Designing a minibinder against a DUF4440 domain-containing protein

The target is a DUF4440 domain-containing protein from Mycobacteriales.

Target sequence: MRRVSSREHAPSSARPTAGISDADTATTVEIEALFRTLESALEAKDAAAFDQPFTEDVVFVTPAGAIFRGWDELHGYHRKRLGDGPDARAHFELLSLRLLTPEHAVVTVEQTLHTAEFSVANRGTWVLLERNKKWWACSVHNTNIAGSVEA

Starting binder: MSEELSKQEILDRVSQALNSPDSDAEEIAEKLREILENNSSEAQRIIRAFLYYYGDNADELLELIEEE

The two are predicted to dock like this:
């Protein structure tokens, strides 16, 4: 007989959940607004605005695997990418959002980027922290989605 | 009429070149030059745009492409 559910028998050391609670509507709206700001900054080619929500000690891994440590390194990279790249639009879709503590969130994000010539997508894990009623990104790890390049 | 690649064919070949696991920047640049040899300024524009948004070393690759 096939098991109906393997979760019906909890062992004495039951597997924990990572989240402490679902994010409420206000928190979800605030985190969504962070990503809407990134979209607007990218379209405007405004690296200062794009980089504003990253912490001083951010660690950022690009979709191609380069790593930048600290706000200054990341900002240098974004100034060049946005300054030298063609016009583009980005959309960030939040695939999941989990609060690890009231002040720490892990978000899975799909970023789709459109230029006049093509679109391409990546997925990333974003670690956010809340400080003084503002959400900041302190760690980002992205990866390109194979086969997502579309003319 | 030249044997120009379509936009999708250009993007596929550029993506394939950038994802080559054993290629260094010079080998990638050689593949990109081959795409450019038989294609219009459209191919050059597409490759430049793609390198800045898909990869991390656009300046190095663009410089290497111009060396030859």
């Amino acid at each position: 007989m096939r098991r109906v559910s393997s979760r019906e028998h909890a062992p004495s050391s039951a597997r924990p959940t990572a989240g402490i609670s679902d994010a409420d509507t206000a928190t979800t709206v605030e985190i969504e607004a962070l990503f809407r700001t990134l979209e607007s900054a990218l379209e405007a080619k405004d690296a200062a605005a794009f980089d504003q929500p990253f912490t001083e000690d951010v660690v950022f891994v690009t979709p191609a695997g380069a790593i930048f440590r600290g706000w200054d390194e990341l900002h240098g990279y974004h100034r060049k990418r946005l300054g030298d790249g063609p016009d583009a639009r980005a959309h960030f879709e939040l695939l999941s959002l989990r609060l690890l503590t009231p002040e720490h969130a892990v978000v899975t994000v799909e970023q789709t980027l459109h230029t006049a010539e093509f679109s391409v997508a990546n997925r990333g894990t974003w670690v956010l922290l809340e400080r003084n009623k503002k959400w900041w990104a302190c760690s980002v790890h992205n990866t390109n989605i194979a086969g997502s390049v579309e003319a | 009429m030249s044997e120009e690649l379509s936009k999708q064919e250009i993007l596929d070949r550029v993506s394939q070149a950038l994802n080559s696991p054993d290629s260094d920047a010079e080998e990638i640049a050689e593949k990109l030059r081959e795409i450019l040899e038989n294609n219009s300024s459209e191919a050059q524009r597409i490759i430049r745009a793609f390198l800045y948004y898909y990869g991390d070393n656009a300046d190095e690759l663009l410089e290497l492409i111009e060396e030859e």

All structures and binding effects described here come from computer predictions, not from measurements.

1. What happens when the binder takes L11D and D59P together? Predicted affinity is essentially unchanged, and the parent stays. Leu11 lies against the target's Phe118, Val149 and Ala151, whereas Asp11 meets Ala146 and hydrogen-bonds to the Gly147 backbone. Pro59 gives up the salt bridge from Asp59 to the target's Lys80. The binder also docks differently, so the tie says little about either position in the original pose.

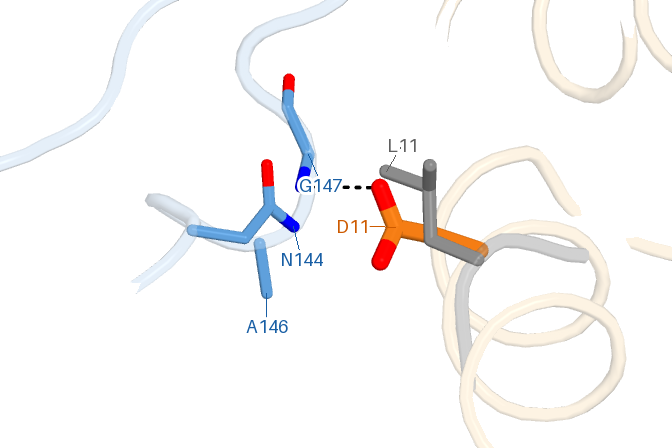
L11D, with the old binder overlaid on the new pose, the old side chain in gray, the new one in orange, and target residues Asn144, Ala146 and Gly147 in blue. The close-ups each come from a single predicted structure, whose polar contacts are dashed; the discussion ignores those that don't recur across predictions.

2. How do Q8L and Y53Q fare? Computed binding goes down, and no reliable pose emerges. In the parent, Gln8 hydrogen-bonds to the target's backbone at Val149 and Ala151, which a leucine side chain cannot do. Tyr53 fills a largely nonpolar site around the target's Pro86, Ala88, Leu113 and Thr115, where glutamine may be too polar. Either mutation could be responsible.

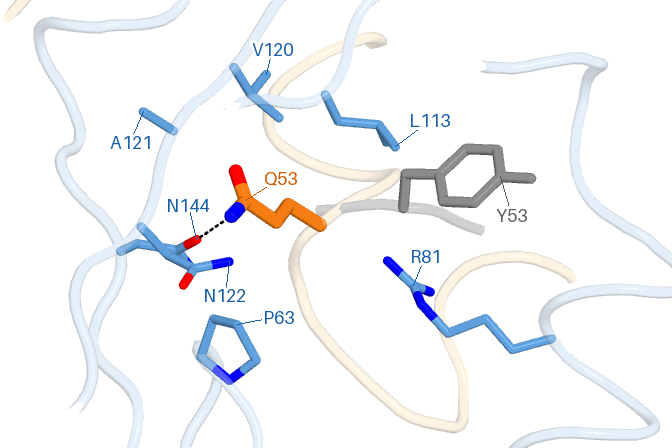
Y53Q with target residues including Arg81, Leu113, Val120 and Asn144.

3. What does V14S do in the binder's first helix? Predicted affinity increases, and this design becomes the parent. Neither valine nor serine makes lasting contact with the target. The binder's Tyr53 newly touches the target's Phe118, so a small shift in seating may be involved, but the contacts offer no direct explanation.

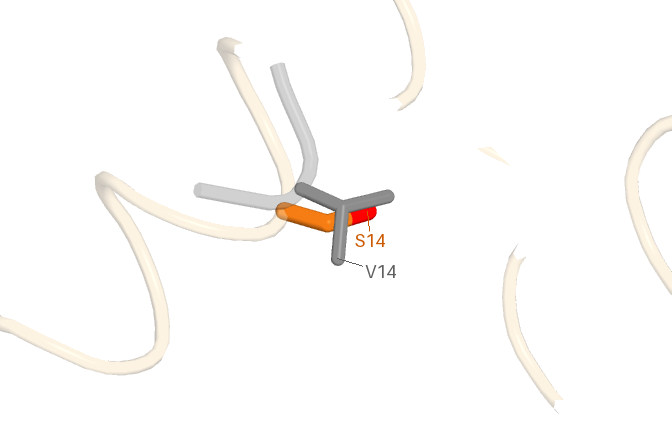
V14S, with no target residue near enough to draw.

4. Do G55S and D59E make a difference? Computed binding holds level, and neither is kept. The binder's loop position 55 only grazes the target with either residue. Glu59 reproduces the salt bridge to the target's Lys80 and remains near the like-charged Asp84, so the longer acid seems to do the same job. The binder's Tyr53 loses some packing against the target's Arg81 and Gly85 at no apparent net cost.

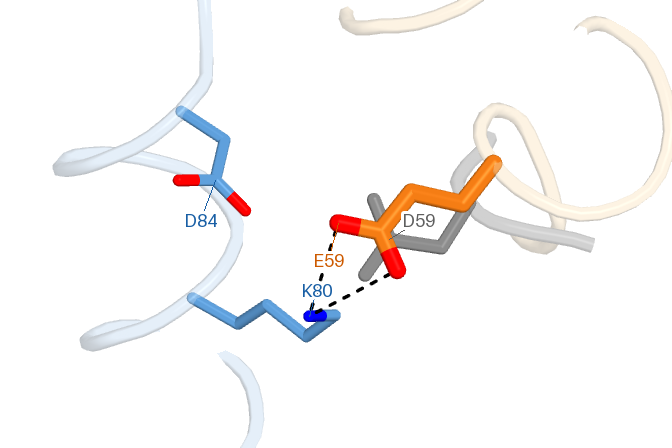
D59E beside the target's Lys80 and Asp84.

5. What about exchanging one basic residue for another with K7R? The mutation is predicted to be harmless but no help, so the parent stands. Arg7 retains the salt bridge to the target's Glu117 and adds a hydrogen bond to its backbone, while losing the lysine's contact with Ala151. Either positive side chain appears to serve.

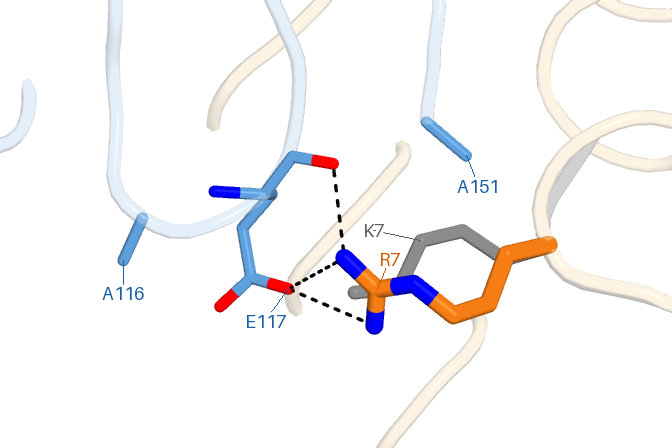
K7R with the target's Ala116, Glu117 and Ala151.

6. What comes of pairing D12N with Y53I? The pair is predicted to boost binding greatly, and both are carried forward. Position 12 has no stable target contact before or after. Ile53, in the third helix, loses the tyrosine's hydrogen bond to the target's Pro86 backbone and its packing against Arg81, Gly85 and Ala88. It still nestles against Pro86, Leu113, Thr115 and Phe118 and keeps the backbone hydrogen bond to Arg81, while the binder's Ala49 now reaches Phe118. A compact hydrophobic side chain may fit this site better, although D12N could share the credit.

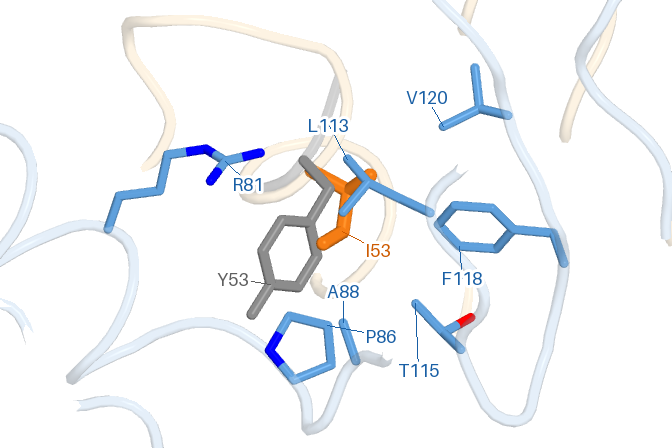
Y53I among target residues including Arg81, Pro86, Leu113, Thr115 and Phe118.

7. How does the binder respond to F50L and D56L? Predicted affinity decreases sharply, and the pair is dropped. Phe50 spans the target's Phe118 and Val149, but leucine reaches only Phe118. Asp56 hydrogen-bonds to the target's Thr62, Tyr77 and Ala66 backbone, whereas Leu56 merely rests against Ala64. Both losses plausibly matter, and the contacts gained by the binder's first helix evidently do not offset them.

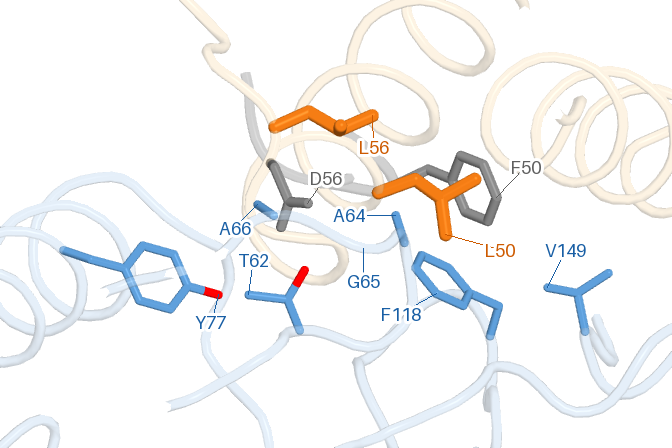
D56L and F50L with target residues including Thr62, Ala64, Ala66, Tyr77, Phe118 and Val149.

8. Where do A49P and D56E lead? The predicted effect is negative, so the parent remains. Pro49 touches the target's Pro86 and Phe118 as alanine does, but proline may strain the third helix. Glu56 still hydrogen-bonds to the target's Thr62 and Tyr77, yet loses the bond to the Ala66 backbone, perhaps because it is too long. This round cannot separate the two effects.

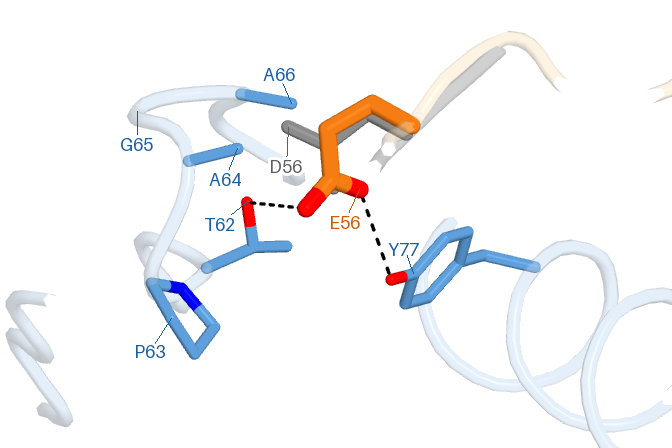
D56E with target residues including Thr62, Ala64, Ala66 and Tyr77.

9. What is the effect of Q8F alone? It is predicted to diminish binding and is discarded. The ring only brushes the target's Val149 and Ala151, whose backbone the glutamine holds by hydrogen bonds. The binder's Tyr54 also slips away from the target's Val120 and Val149. This end of the target seems to call for a polar partner, which fits the result with leucine in round 2.

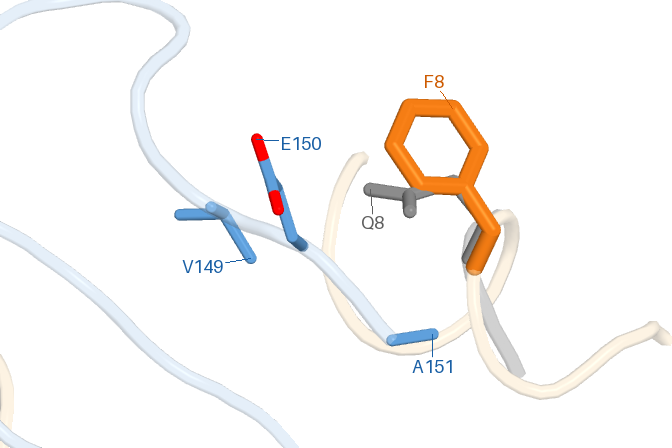
Q8F next to the target's Val149, Glu150 and Ala151.

10. What follows from L11A with A49R? Computed binding goes down steeply, leaving no trustworthy model of the complex. Alanine would remove most of Leu11's nonpolar contact with the target's Phe118, Val149 and Ala151, and arginine might crowd the target's Pro86 and Phe118. Since Asp11 is tolerated in another pose in round 1, losing the leucine cannot be assumed to explain everything.

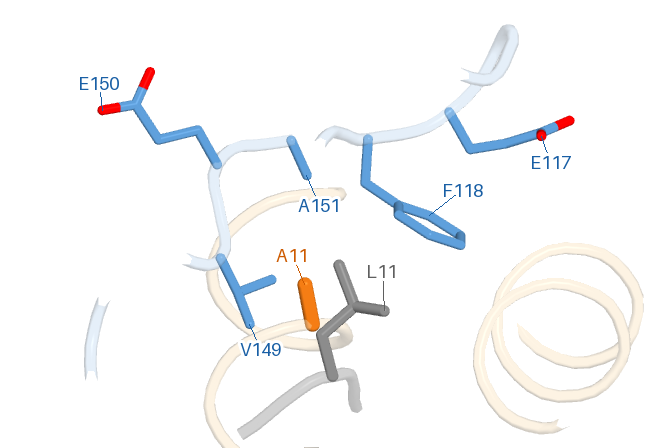
L11A with target residues including Phe118, Val149 and Ala151.

11. How do A49I and D59N work out? They are predicted to be very harmful, and the parent is retained. Ile49 adds the target's Thr115 to the alanine's contacts, but its branched bulk may disturb the fit. Asn59 trades the salt bridge with the target's Lys80 for a hydrogen bond to Asp84. That bridge also disappears in round 1 without a net penalty, albeit in a different pose, so the blame is uncertain.

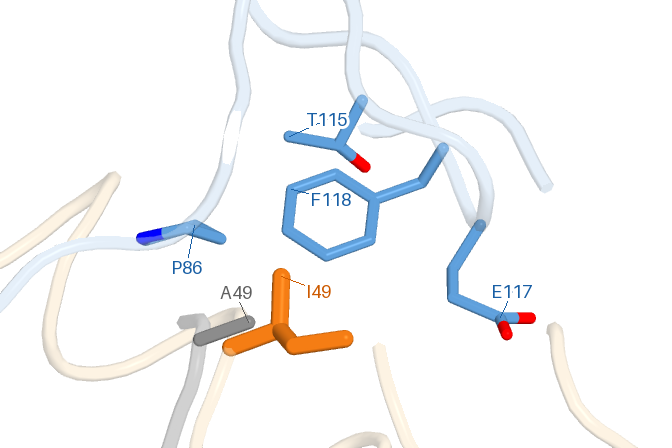
A49I with the target's Pro86, Thr115, Glu117 and Phe118.

12. What do I53L and D56I bring? Predicted affinity decreases, and neither is adopted. Leu53 keeps the isoleucine's nonpolar partners on the target and adds Val120, but the backbone hydrogen bond to Arg81 is gone. Ile56, like leucine before it, contacts only the target's Ala64. The binder's Tyr54 and Gly55 form new backbone hydrogen bonds, which apparently cannot replace what is lost.

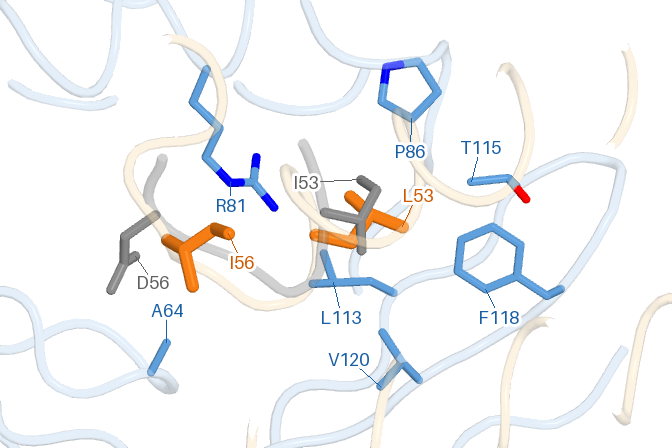
I53L and D56I with target residues including Ala64, Arg81, Pro86, Leu113, Phe118 and Val120.

13. What does Y52E do by itself? The predicted effect is strongly negative, so tyrosine stays. Tyr52 lies over the target's Asp84 and Gly85, with a backbone hydrogen bond to Arg81. Glutamate occupies the same spot but loses that bond and sets its negative charge beside Asp84. Repulsion and the missing ring are both likely contributors.

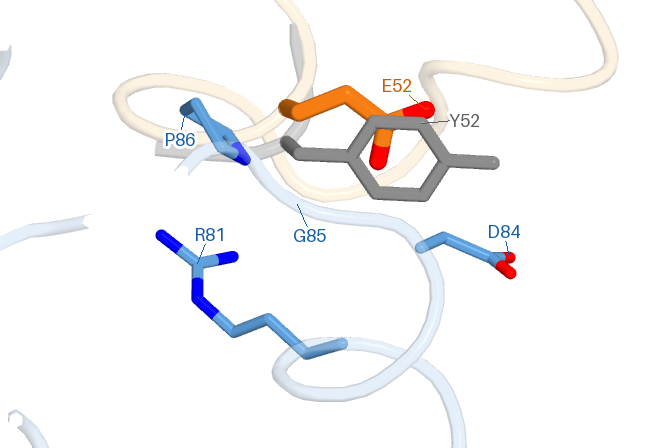
Y52E with the target's Arg81, Asp84, Gly85 and Pro86.

14. What about Y52L together with Y54F? Predicted affinity decreases greatly, and the binder finds no dependable pose. Leu52 lacks the flat ring that covers the target's Asp84 and Gly85. Phe54 lacks the hydroxyl of a tyrosine that sits against the target's Val120, Asn144 and Val149. The parent's contacts show no clear role for that hydroxyl, and neither mutation is tested alone.

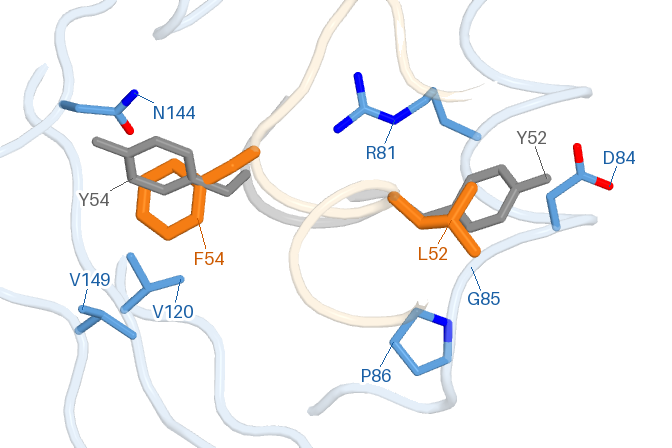
Y54F and Y52L with target residues including Arg81, Asp84, Gly85, Val120, Asn144 and Val149.

15. How does I46Y combined with Y54A turn out? Computed binding goes far down, again without a credible pose. Tyrosine adds bulk where Ile46 meets the target's Glu117, and alanine strips away the ring lying against the target's Val120, Asn144 and Val149. An emptied site at position 54 is a plausible cause, as is crowding at 46.

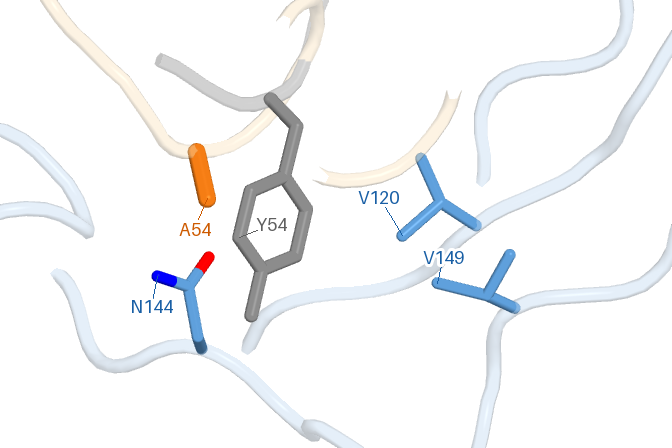
Y54A with the target's Val120, Asn144 and Val149.

16. What happens with the acidic pair S15E and A49D? They are predicted to be helpful, and both join the parent. Ser15 has no lasting target contact, whereas Glu15 reaches the target's Gly147 backbone with a hydrogen bond. Asp49 keeps the alanine's contacts with the target's Pro86 and Phe118, while the binder's Tyr54 loses touch with Val149. The new bond is an appealing explanation, but it is not isolated.

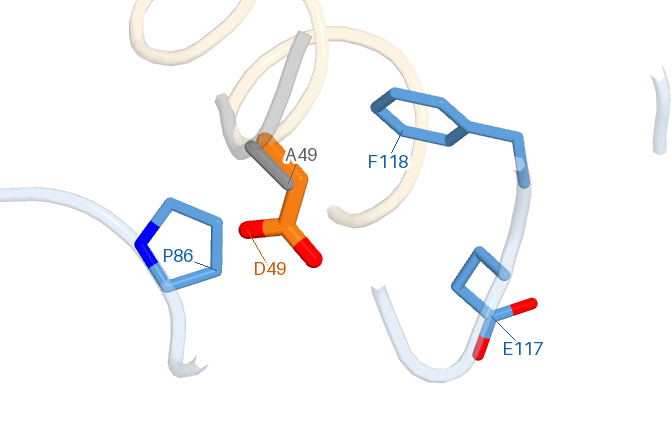
A49D with the target's Pro86, Glu117 and Phe118.

17. Does I46L change anything? Predicted affinity stays about where it is, and isoleucine is kept. Leu46 adds the target's Phe118 to the existing contact with Glu117, while the binder's Tyr54 loses its contact with the target's Val120. The two shifts may simply cancel.

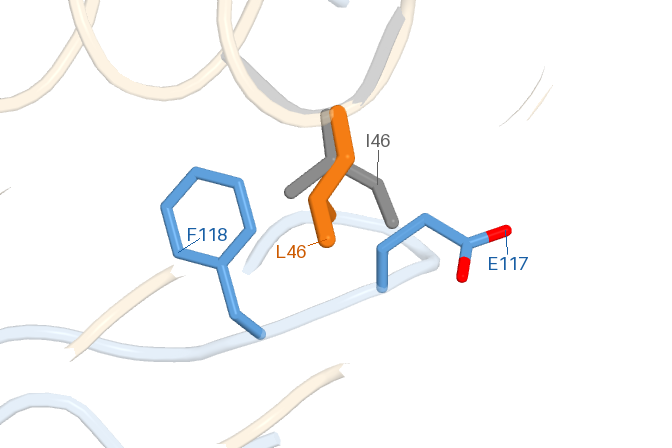
I46L beside the target's Glu117 and Phe118.

18. What results from E37R and Y52F? The predicted effect is neutral, leaving the parent in place. Position 37, in the second helix, makes no regular target contact with either charge. Phe52 preserves the tyrosine's packing over the target's Asp84 and Gly85 and its backbone hydrogen bond to Arg81. Together with rounds 13 and 14, this suggests that the ring matters more than the hydroxyl.

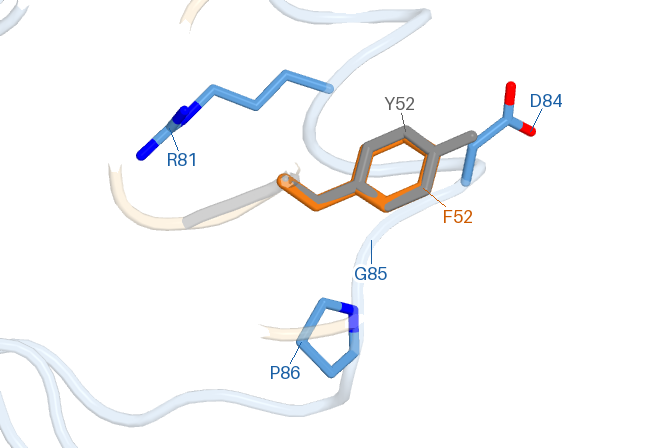
Y52F with the target's Arg81, Asp84, Gly85 and Pro86.

19. What do S40D and I47V do? Computed binding hardly moves, and they are not taken up. Neither the binder's loop position 40 nor position 47 in its third helix engages the target steadily before or after, which is consistent with the tie.

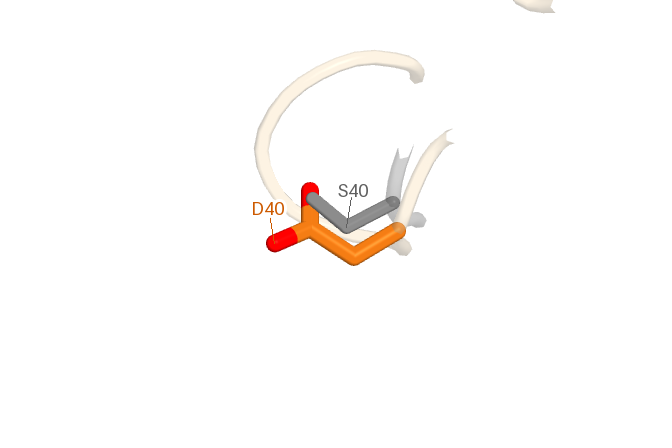
S40D, with no target residue close enough to show.

The best design overall comes from round 16 and carries D12N, V14S, S15E, A49D and Y53I. Its interface is modelled with confidence, and its predicted binding is far stronger than that of the starting binder.

Final binder: MSEELSKQEILNRSEQALNSPDSDAEEIAEKLREILENNSSEAQRIIRDFLYIYGDNADELLELIEEE

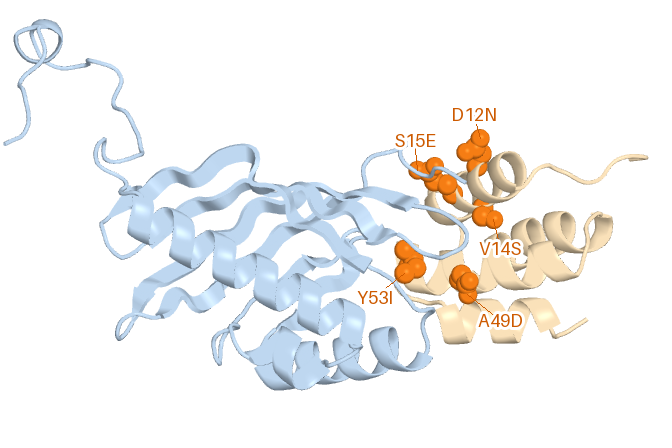
The whole final complex, with the target in pale blue, the binder in pale orange and the side chains that differ from the start as orange spheres.

What does this target want from a binder? The predictions favor a hydrophobic center on the third helix, with Ile53 against the target's Pro86, Leu113, Thr115 and Phe118. Around it, binder position 52 needs an aromatic ring over the target's Asp84 and Gly85, Phe50 covers the target's Phe118 and Val149, and Tyr54 meets its Val120 and Asn144. Alanine or aspartate suits position 49, and isoleucine or leucine suits 46.

At the edges, the predictions favor mostly polar partners. The binder's Asp56 hydrogen-bonds to the target's Thr62, Tyr77 and Ala66, while Gln8 and Glu15 hold backbone near the target's C-terminus, alongside the nonpolar Leu11. A basic residue at binder position 7 pairs with the target's Glu117, and an acid at 59 with its Lys80.

The clearest things to avoid are glutamate at binder position 52 and phenylalanine at 8, each predicted to be harmful alone. Replacing Phe50, Tyr54 or Asp56, or putting proline, arginine or isoleucine at 49, also looks unfavorable, though that evidence comes only from paired mutations.